This site on a DUF4286 family protein from Emticicia posed a mixed chemical problem: a binder had to cover a helical surface where greasy methionines lie among glutamates and glutamines, along with neighbouring strands offering aromatic side chains and backbone hydrogen bonds.

Target sequence: MLIFNITFNVESRISEQWIKWMKTNFIPVALETKLPKDIKVMRLLNEKENEDKTYAFQFHFKNMEDFMQFEMQHRERISDRYQMLFRGKLVEFTTLLQEV

Starting nanobody (VHH): DVQLVESGGGLVQPGGSLRLSCAASGFTSSIIIMGWFRQAPGKEREFIGAIKVSNGKTFYAVSVKGRFTISRDNSKNTLYLQMNSLRPEDTAVYYCAALVYDAAIRNLIFYWGQGTLVTVSS

Numbering runs sequentially along each chain, rather than by an antibody scheme. All structures and outcomes were computed, with each verdict coming from a structure predictor's rating of the interface and none from an experiment.

In the starting model, binder framework residues F37, R45, F47 and W112 lay against the target's helical surface, together with loop residues I33, F59, L99 and F110. CDR3 residues 106 to 108 ran along target residues 92 to 96. Each swap was made on the incumbent, the best design so far.

## Trial 1: S30→R

The CDR1 swap S30→R left predicted affinity essentially unchanged. Neither serine nor arginine made a lasting contact with the target, so the added charge apparently had nothing to act on. The starting design remained the incumbent.

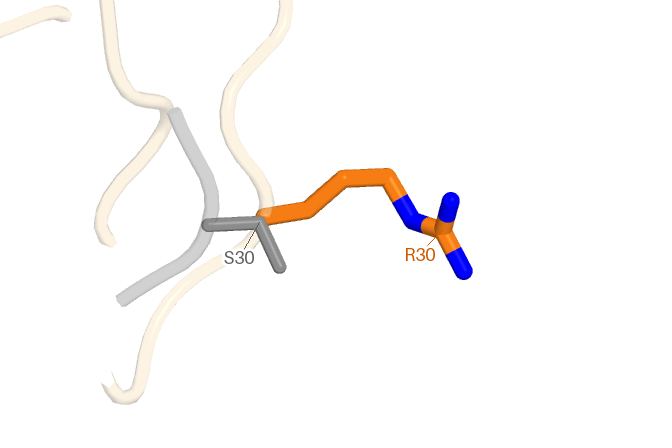
S30→R, with the old side chain gray and the new one orange; target residues, blue in close-ups, are too distant to appear here. The close-ups each come from a single predicted structure, whose polar contacts are dashed; a bond that most other predictions lack is treated as absent in the text.

## Trial 2: L108→K

In CDR3, L108→K was predicted to weaken binding greatly. Leucine had nestled against target F4, T94, T95 and L96, with a backbone hydrogen bond to T94. Lysine gave no reliable pose, plausibly because this largely nonpolar patch poorly accommodates a charge.

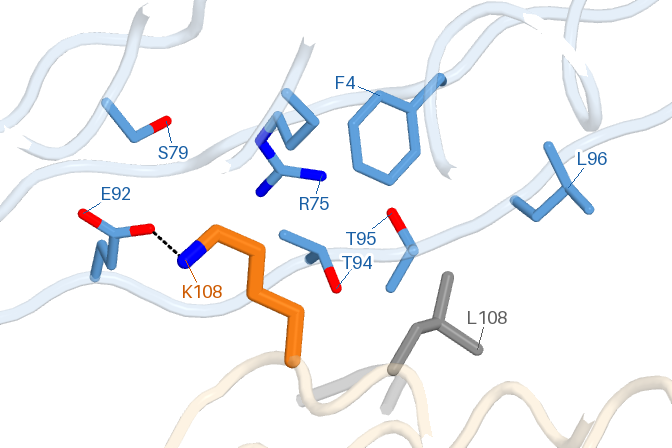
L108→K amid target residues including F4, E92, T94 and L96.

## Trial 3: F110→Y

With F110→Y in CDR3, predicted affinity decreased. Phenylalanine had rested on target M68 and M72. Tyrosine adds only a hydroxyl, which may have been awkward to fit or desolvate, but the variant's placement was too uncertain to tell.

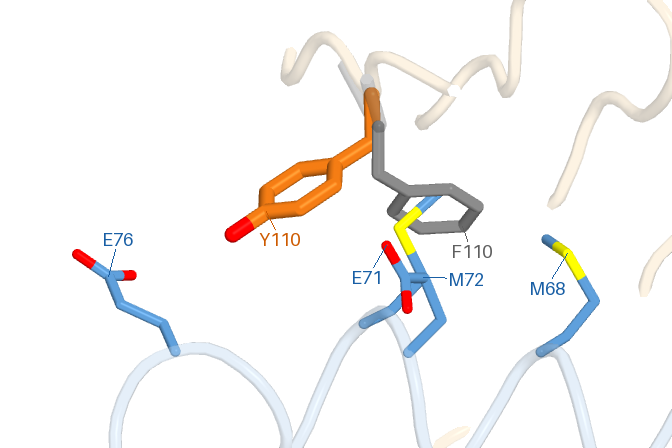
F110→Y beside target M68, E71, M72 and E76.

## Trial 4: L108→Q

L108→Q was inferior by the score, and no dependable pose replaced leucine's fit against target F4 and T94 to L96. Glutamine is polar but neutral, which may explain why it cost less than lysine while still falling short of leucine.

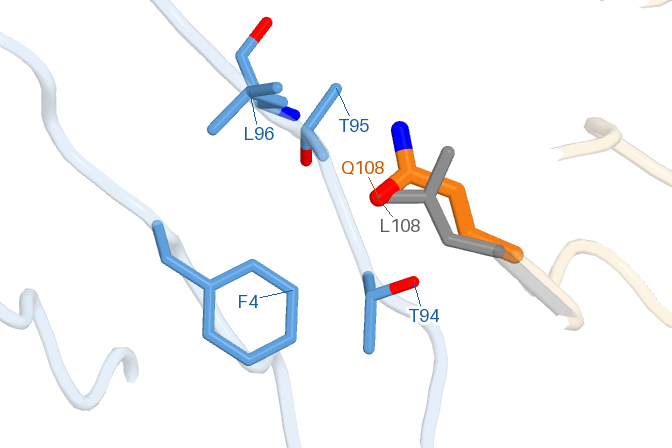
L108→Q with target F4, T94, T95 and L96.

## Trial 5: F59→P

After F59→P in CDR2, the modelled interaction got weaker. The ring had lain against target M64, a favourable pairing of aromatic and sulfur-containing side chains. Proline removes that ring and constrains the backbone; either could have mattered, as the variant could not be placed confidently.

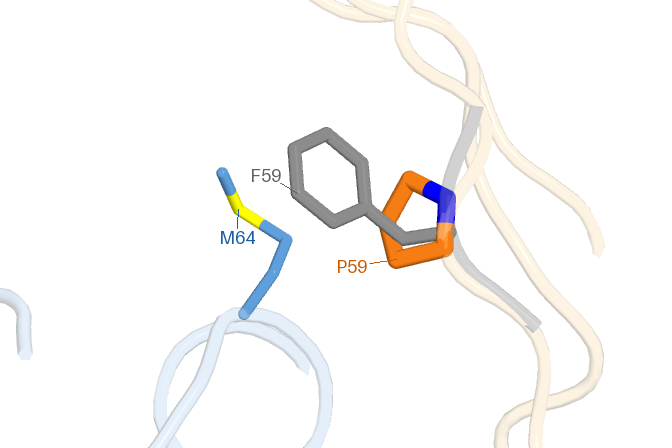
F59→P near target M64, with the variant overlaid on the earlier design's pose.

## Trial 6: R106→I

The CDR3 variant R106→I was predicted to bind more weakly. Arginine had leaned on target F93 while its backbone paired with that of target T94. Isoleucine left the pose unresolved, suggesting that a short, branched hydrocarbon could not stand in for the long, flexible side chain.

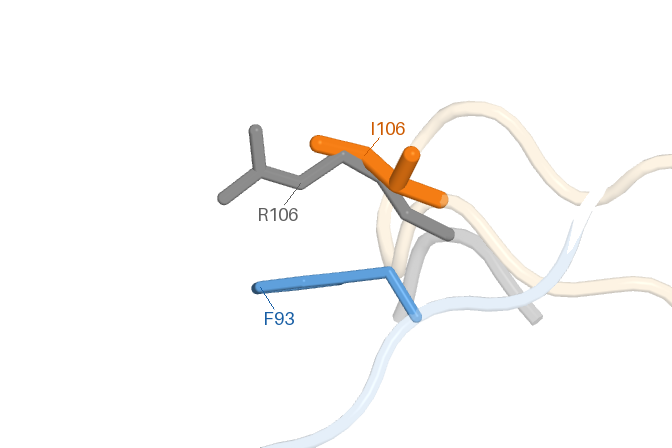
R106→I next to target F93.

## Trial 7: L99→T

L99→T in CDR3 lowered predicted affinity. Leucine had pressed against target F67, whereas threonine only grazed target M68. The shorter, more polar side chain probably left this hydrophobic spot underfilled.

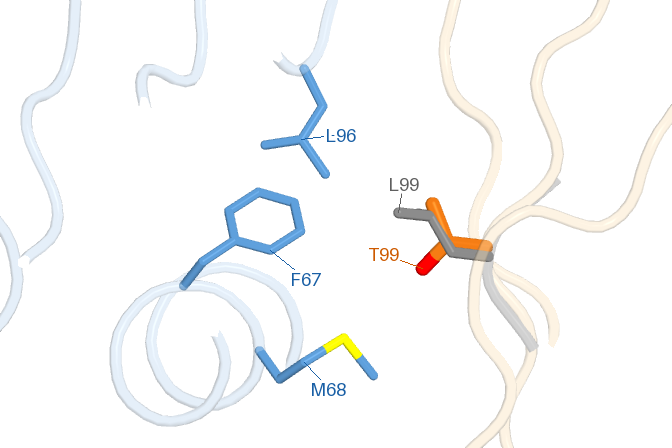
L99→T with target F67, M68 and L96.

## Trial 8: F59→K

F59→K was predicted to weaken binding. The aromatic contact with target M64 gave way to an uncertain pose. Lysine has length but no flat face, so it presumably covered the methionine less well.

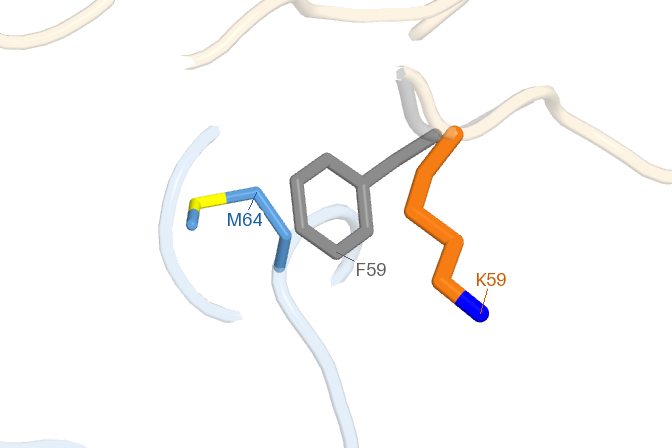
F59→K beside target M64, with the variant superimposed on the earlier design's pose.

## Trial 9: F110→V

With F110→V, the modelled interaction weakened. Valine kept target M72 but lost M68, and the binder shifted. Binder A97 gained contact with target M72, while binder F37, R45 and L108 lost their packing against target M68, M72 and T95, respectively. Shrinking this side chain seemed to disturb the fit well beyond it.

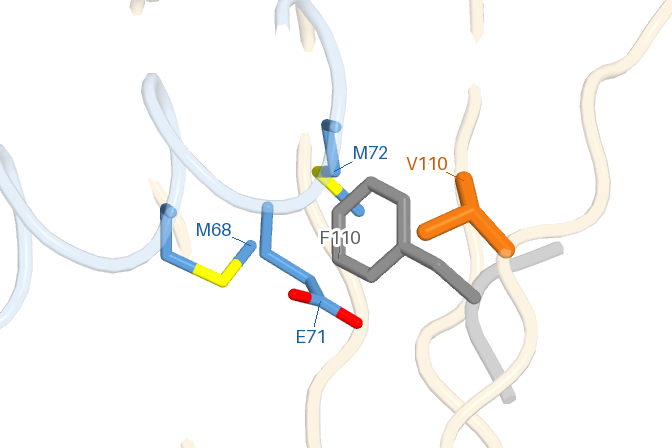
F110→V with target M68, E71 and M72.

## Trial 10: N107→Q

N107→Q in CDR3 decreased predicted affinity. Asparagine had hydrogen-bonded to the backbone of target E92 and T94, and to the T94 side chain. Glutamine yielded no trustworthy pose; its extra methylene may have carried the amide out of register.

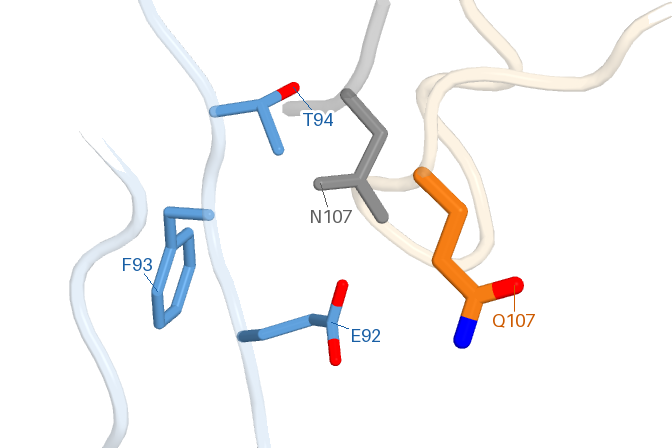
N107→Q along target E92, F93 and T94.

## Trial 11: L108→D

L108→D was far inferior by the score, with no settled pose. Aspartate put a short, strongly hydrated side chain where leucine had met target F4 and L96. Both signs of charge had now fared badly, pointing to a need for nonpolar packing.

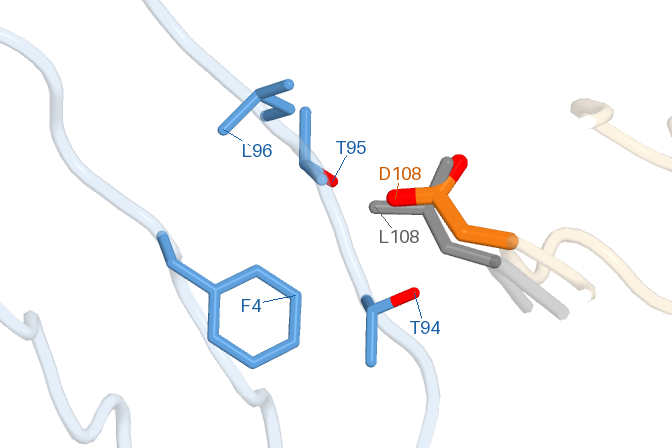
L108→D with target F4, T94, T95 and L96.

## Trial 12: F59→I

The F59→I variant was predicted to bind more weakly, and its position on the target was uncertain. Since isoleucine is also hydrophobic, the contact with target M64 seemed to depend on the ring's shape or reach.

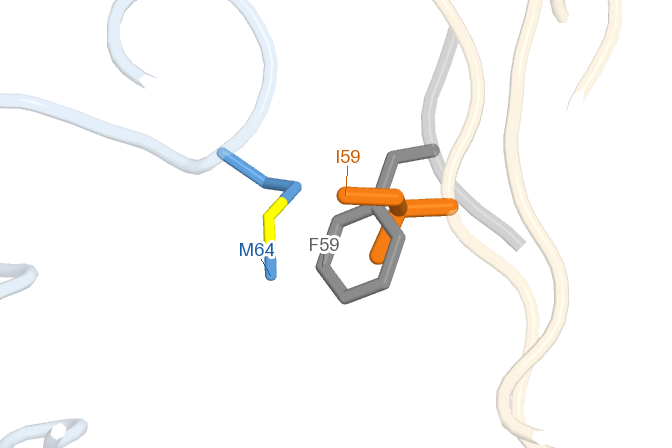
F59→I near target M64.

## Trial 13: N107→K

With N107→K, predicted affinity increased. Asparagine's hydrogen bonds to target E92 and T94 were exchanged for packing and a salt bridge with E92. Extra length alone had not helped glutamine, so the positive charge was the likely advantage. This variant became the incumbent, and K107 was carried forward.

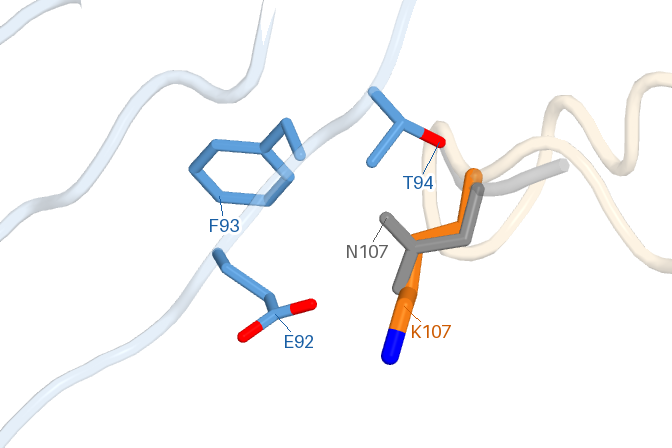
N107→K along target E92, F93 and T94.

## Trial 14: I105→P

I105→P in CDR3 was inferior by the score to the new incumbent. Both residues merely brushed target F93, so the contacts did not explain the result. Proline may have restricted the loop's backbone.

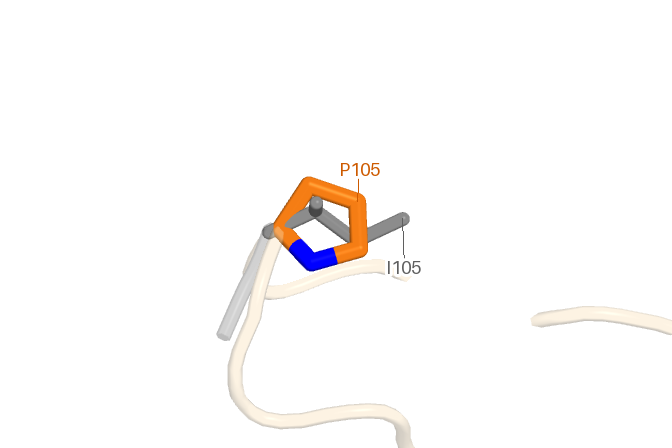
I105→P, with no target residue near enough to be drawn.

## Trial 15: R106→D

R106→D weakened the modelled interaction. Aspartate retained both the packing against target F93 and the backbone bond to T94, although binder E44 lost its packing against target Q73. A negative charge near target E92 might have contributed, but neutral isoleucine had also lost, suggesting that arginine's own length or charge was useful.

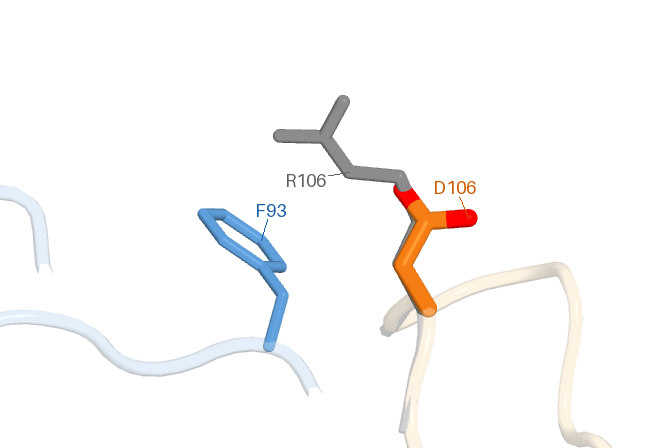
R106→D next to target F93.

## Trial 16: L108→T

L108→T sharply decreased predicted affinity. Threonine kept the backbone hydrogen bond to target T94 and added another bond to it, but gave up leucine's packing against target F4 and T94 to L96. Binder E44 also lost its packing on target Q73, and binder F47 its backbone bond to target Q69. The new hydrogen bond evidently could not repay those losses.

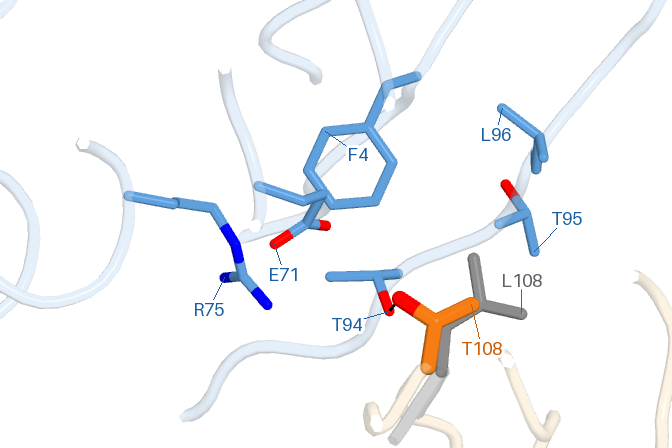
L108→T amid target residues including F4, T94, T95 and L96.

## Trial 17: F59→L

F59→L was predicted to weaken binding greatly, and no convincing pose emerged. Like isoleucine, leucine apparently could not replace the ring against target M64. The contacts did not reveal why this loss was so large.

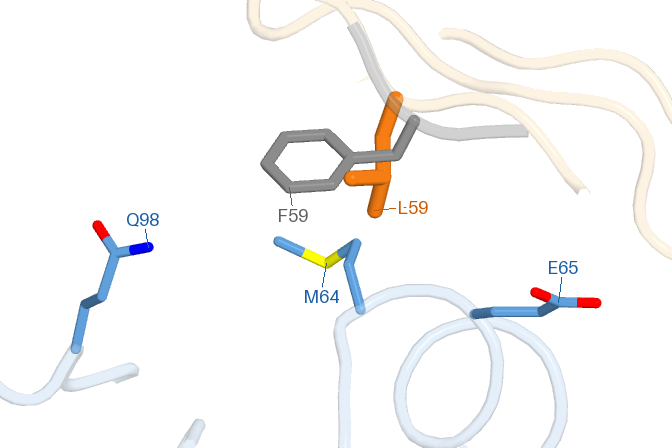
F59→L with target M64, E65 and Q98.

## Trial 18: Y101→L

After Y101→L in CDR3, predicted affinity fell. Tyrosine and leucine each made only glancing contact with target T94, leaving the loss unexplained at the interface. The ring may have supported the loop itself.

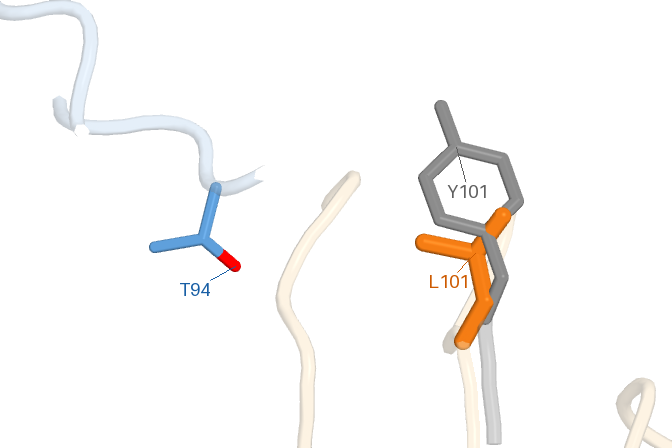
Y101→L near target T94.

## Trial 19: F110→R

The F110→R variant was predicted to bind much more tightly and became the incumbent. In the K107 design, phenylalanine had contacted target M68 and E71. Arginine lay along target E71, M72 and E76 and formed a salt bridge with E71, despite the like charge of target R75 nearby. Combining reach with a complementary charge, which neither tyrosine nor valine offered, probably made the difference.

Other contacts changed too and may have contributed. Binder F37 gained packing against target Q69, and binder L99 against target M68. Binder E44 moved its hydrogen bond from target Q73 to Q69, while binder R45 lost its contacts with target M72 and Q73.

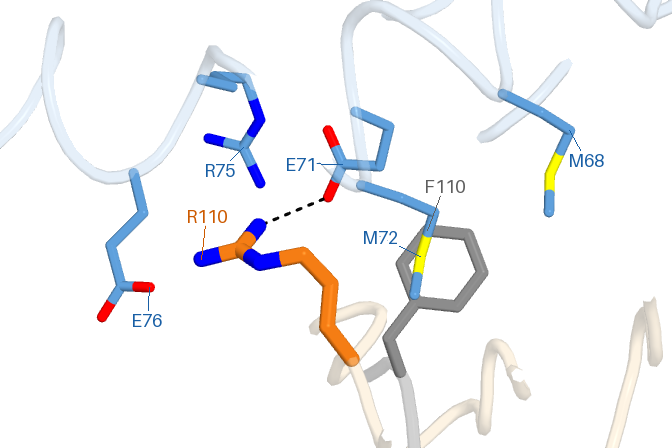
F110→R with target M68, E71, M72, R75 and E76.

## The resulting design

The best design overall carried N107→K and F110→R. It was far superior to the start by the score, and its interface was predicted with confidence.

Final sequence: DVQLVESGGGLVQPGGSLRLSCAASGFTSSIIIMGWFRQAPGKEREFIGAIKVSNGKTFYAVSVKGRFTISRDNSKNTLYLQMNSLRPEDTAVYYCAALVYDAAIRKLIRYWGQGTLVTVSS

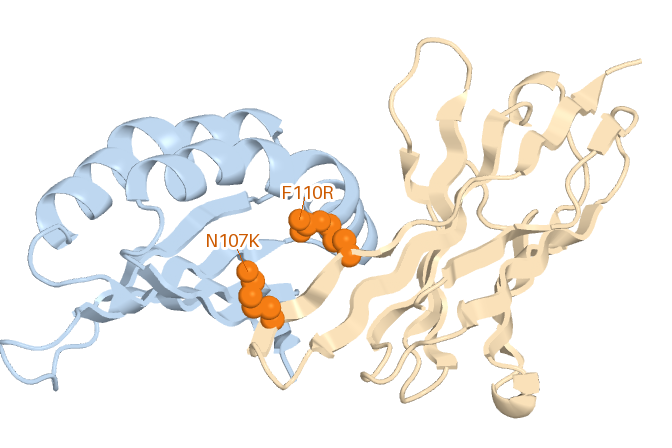
The final complex, with the target pale blue, the binder pale orange and the changed side chains, K107 and R110, as orange spheres.

## What this target wants

The predictions favored a hydrophobic core supplemented by well-placed positive charges. On the binder, lysine at 107 paired with target E92, and arginine at 110 with target E71. Leucine at 108 against target F4, phenylalanine at 59 against target M64 and leucine at 99 against target F67 outperformed every replacement tried, as did arginine at 106 beside target F93. Binder I33, F37, F47 and W112 also covered the target's methionines, though they were never varied.

The changes to avoid were polar or charged residues at binder position 108, loss of the ring at 59, threonine at 99, isoleucine or aspartate at 106, glutamine at 107, and tyrosine or valine at 110. Even the lightly engaged binder residues Y101 and I105 did better than their replacements. Added positive charge raised predicted affinity only where it formed a salt bridge with a target glutamate.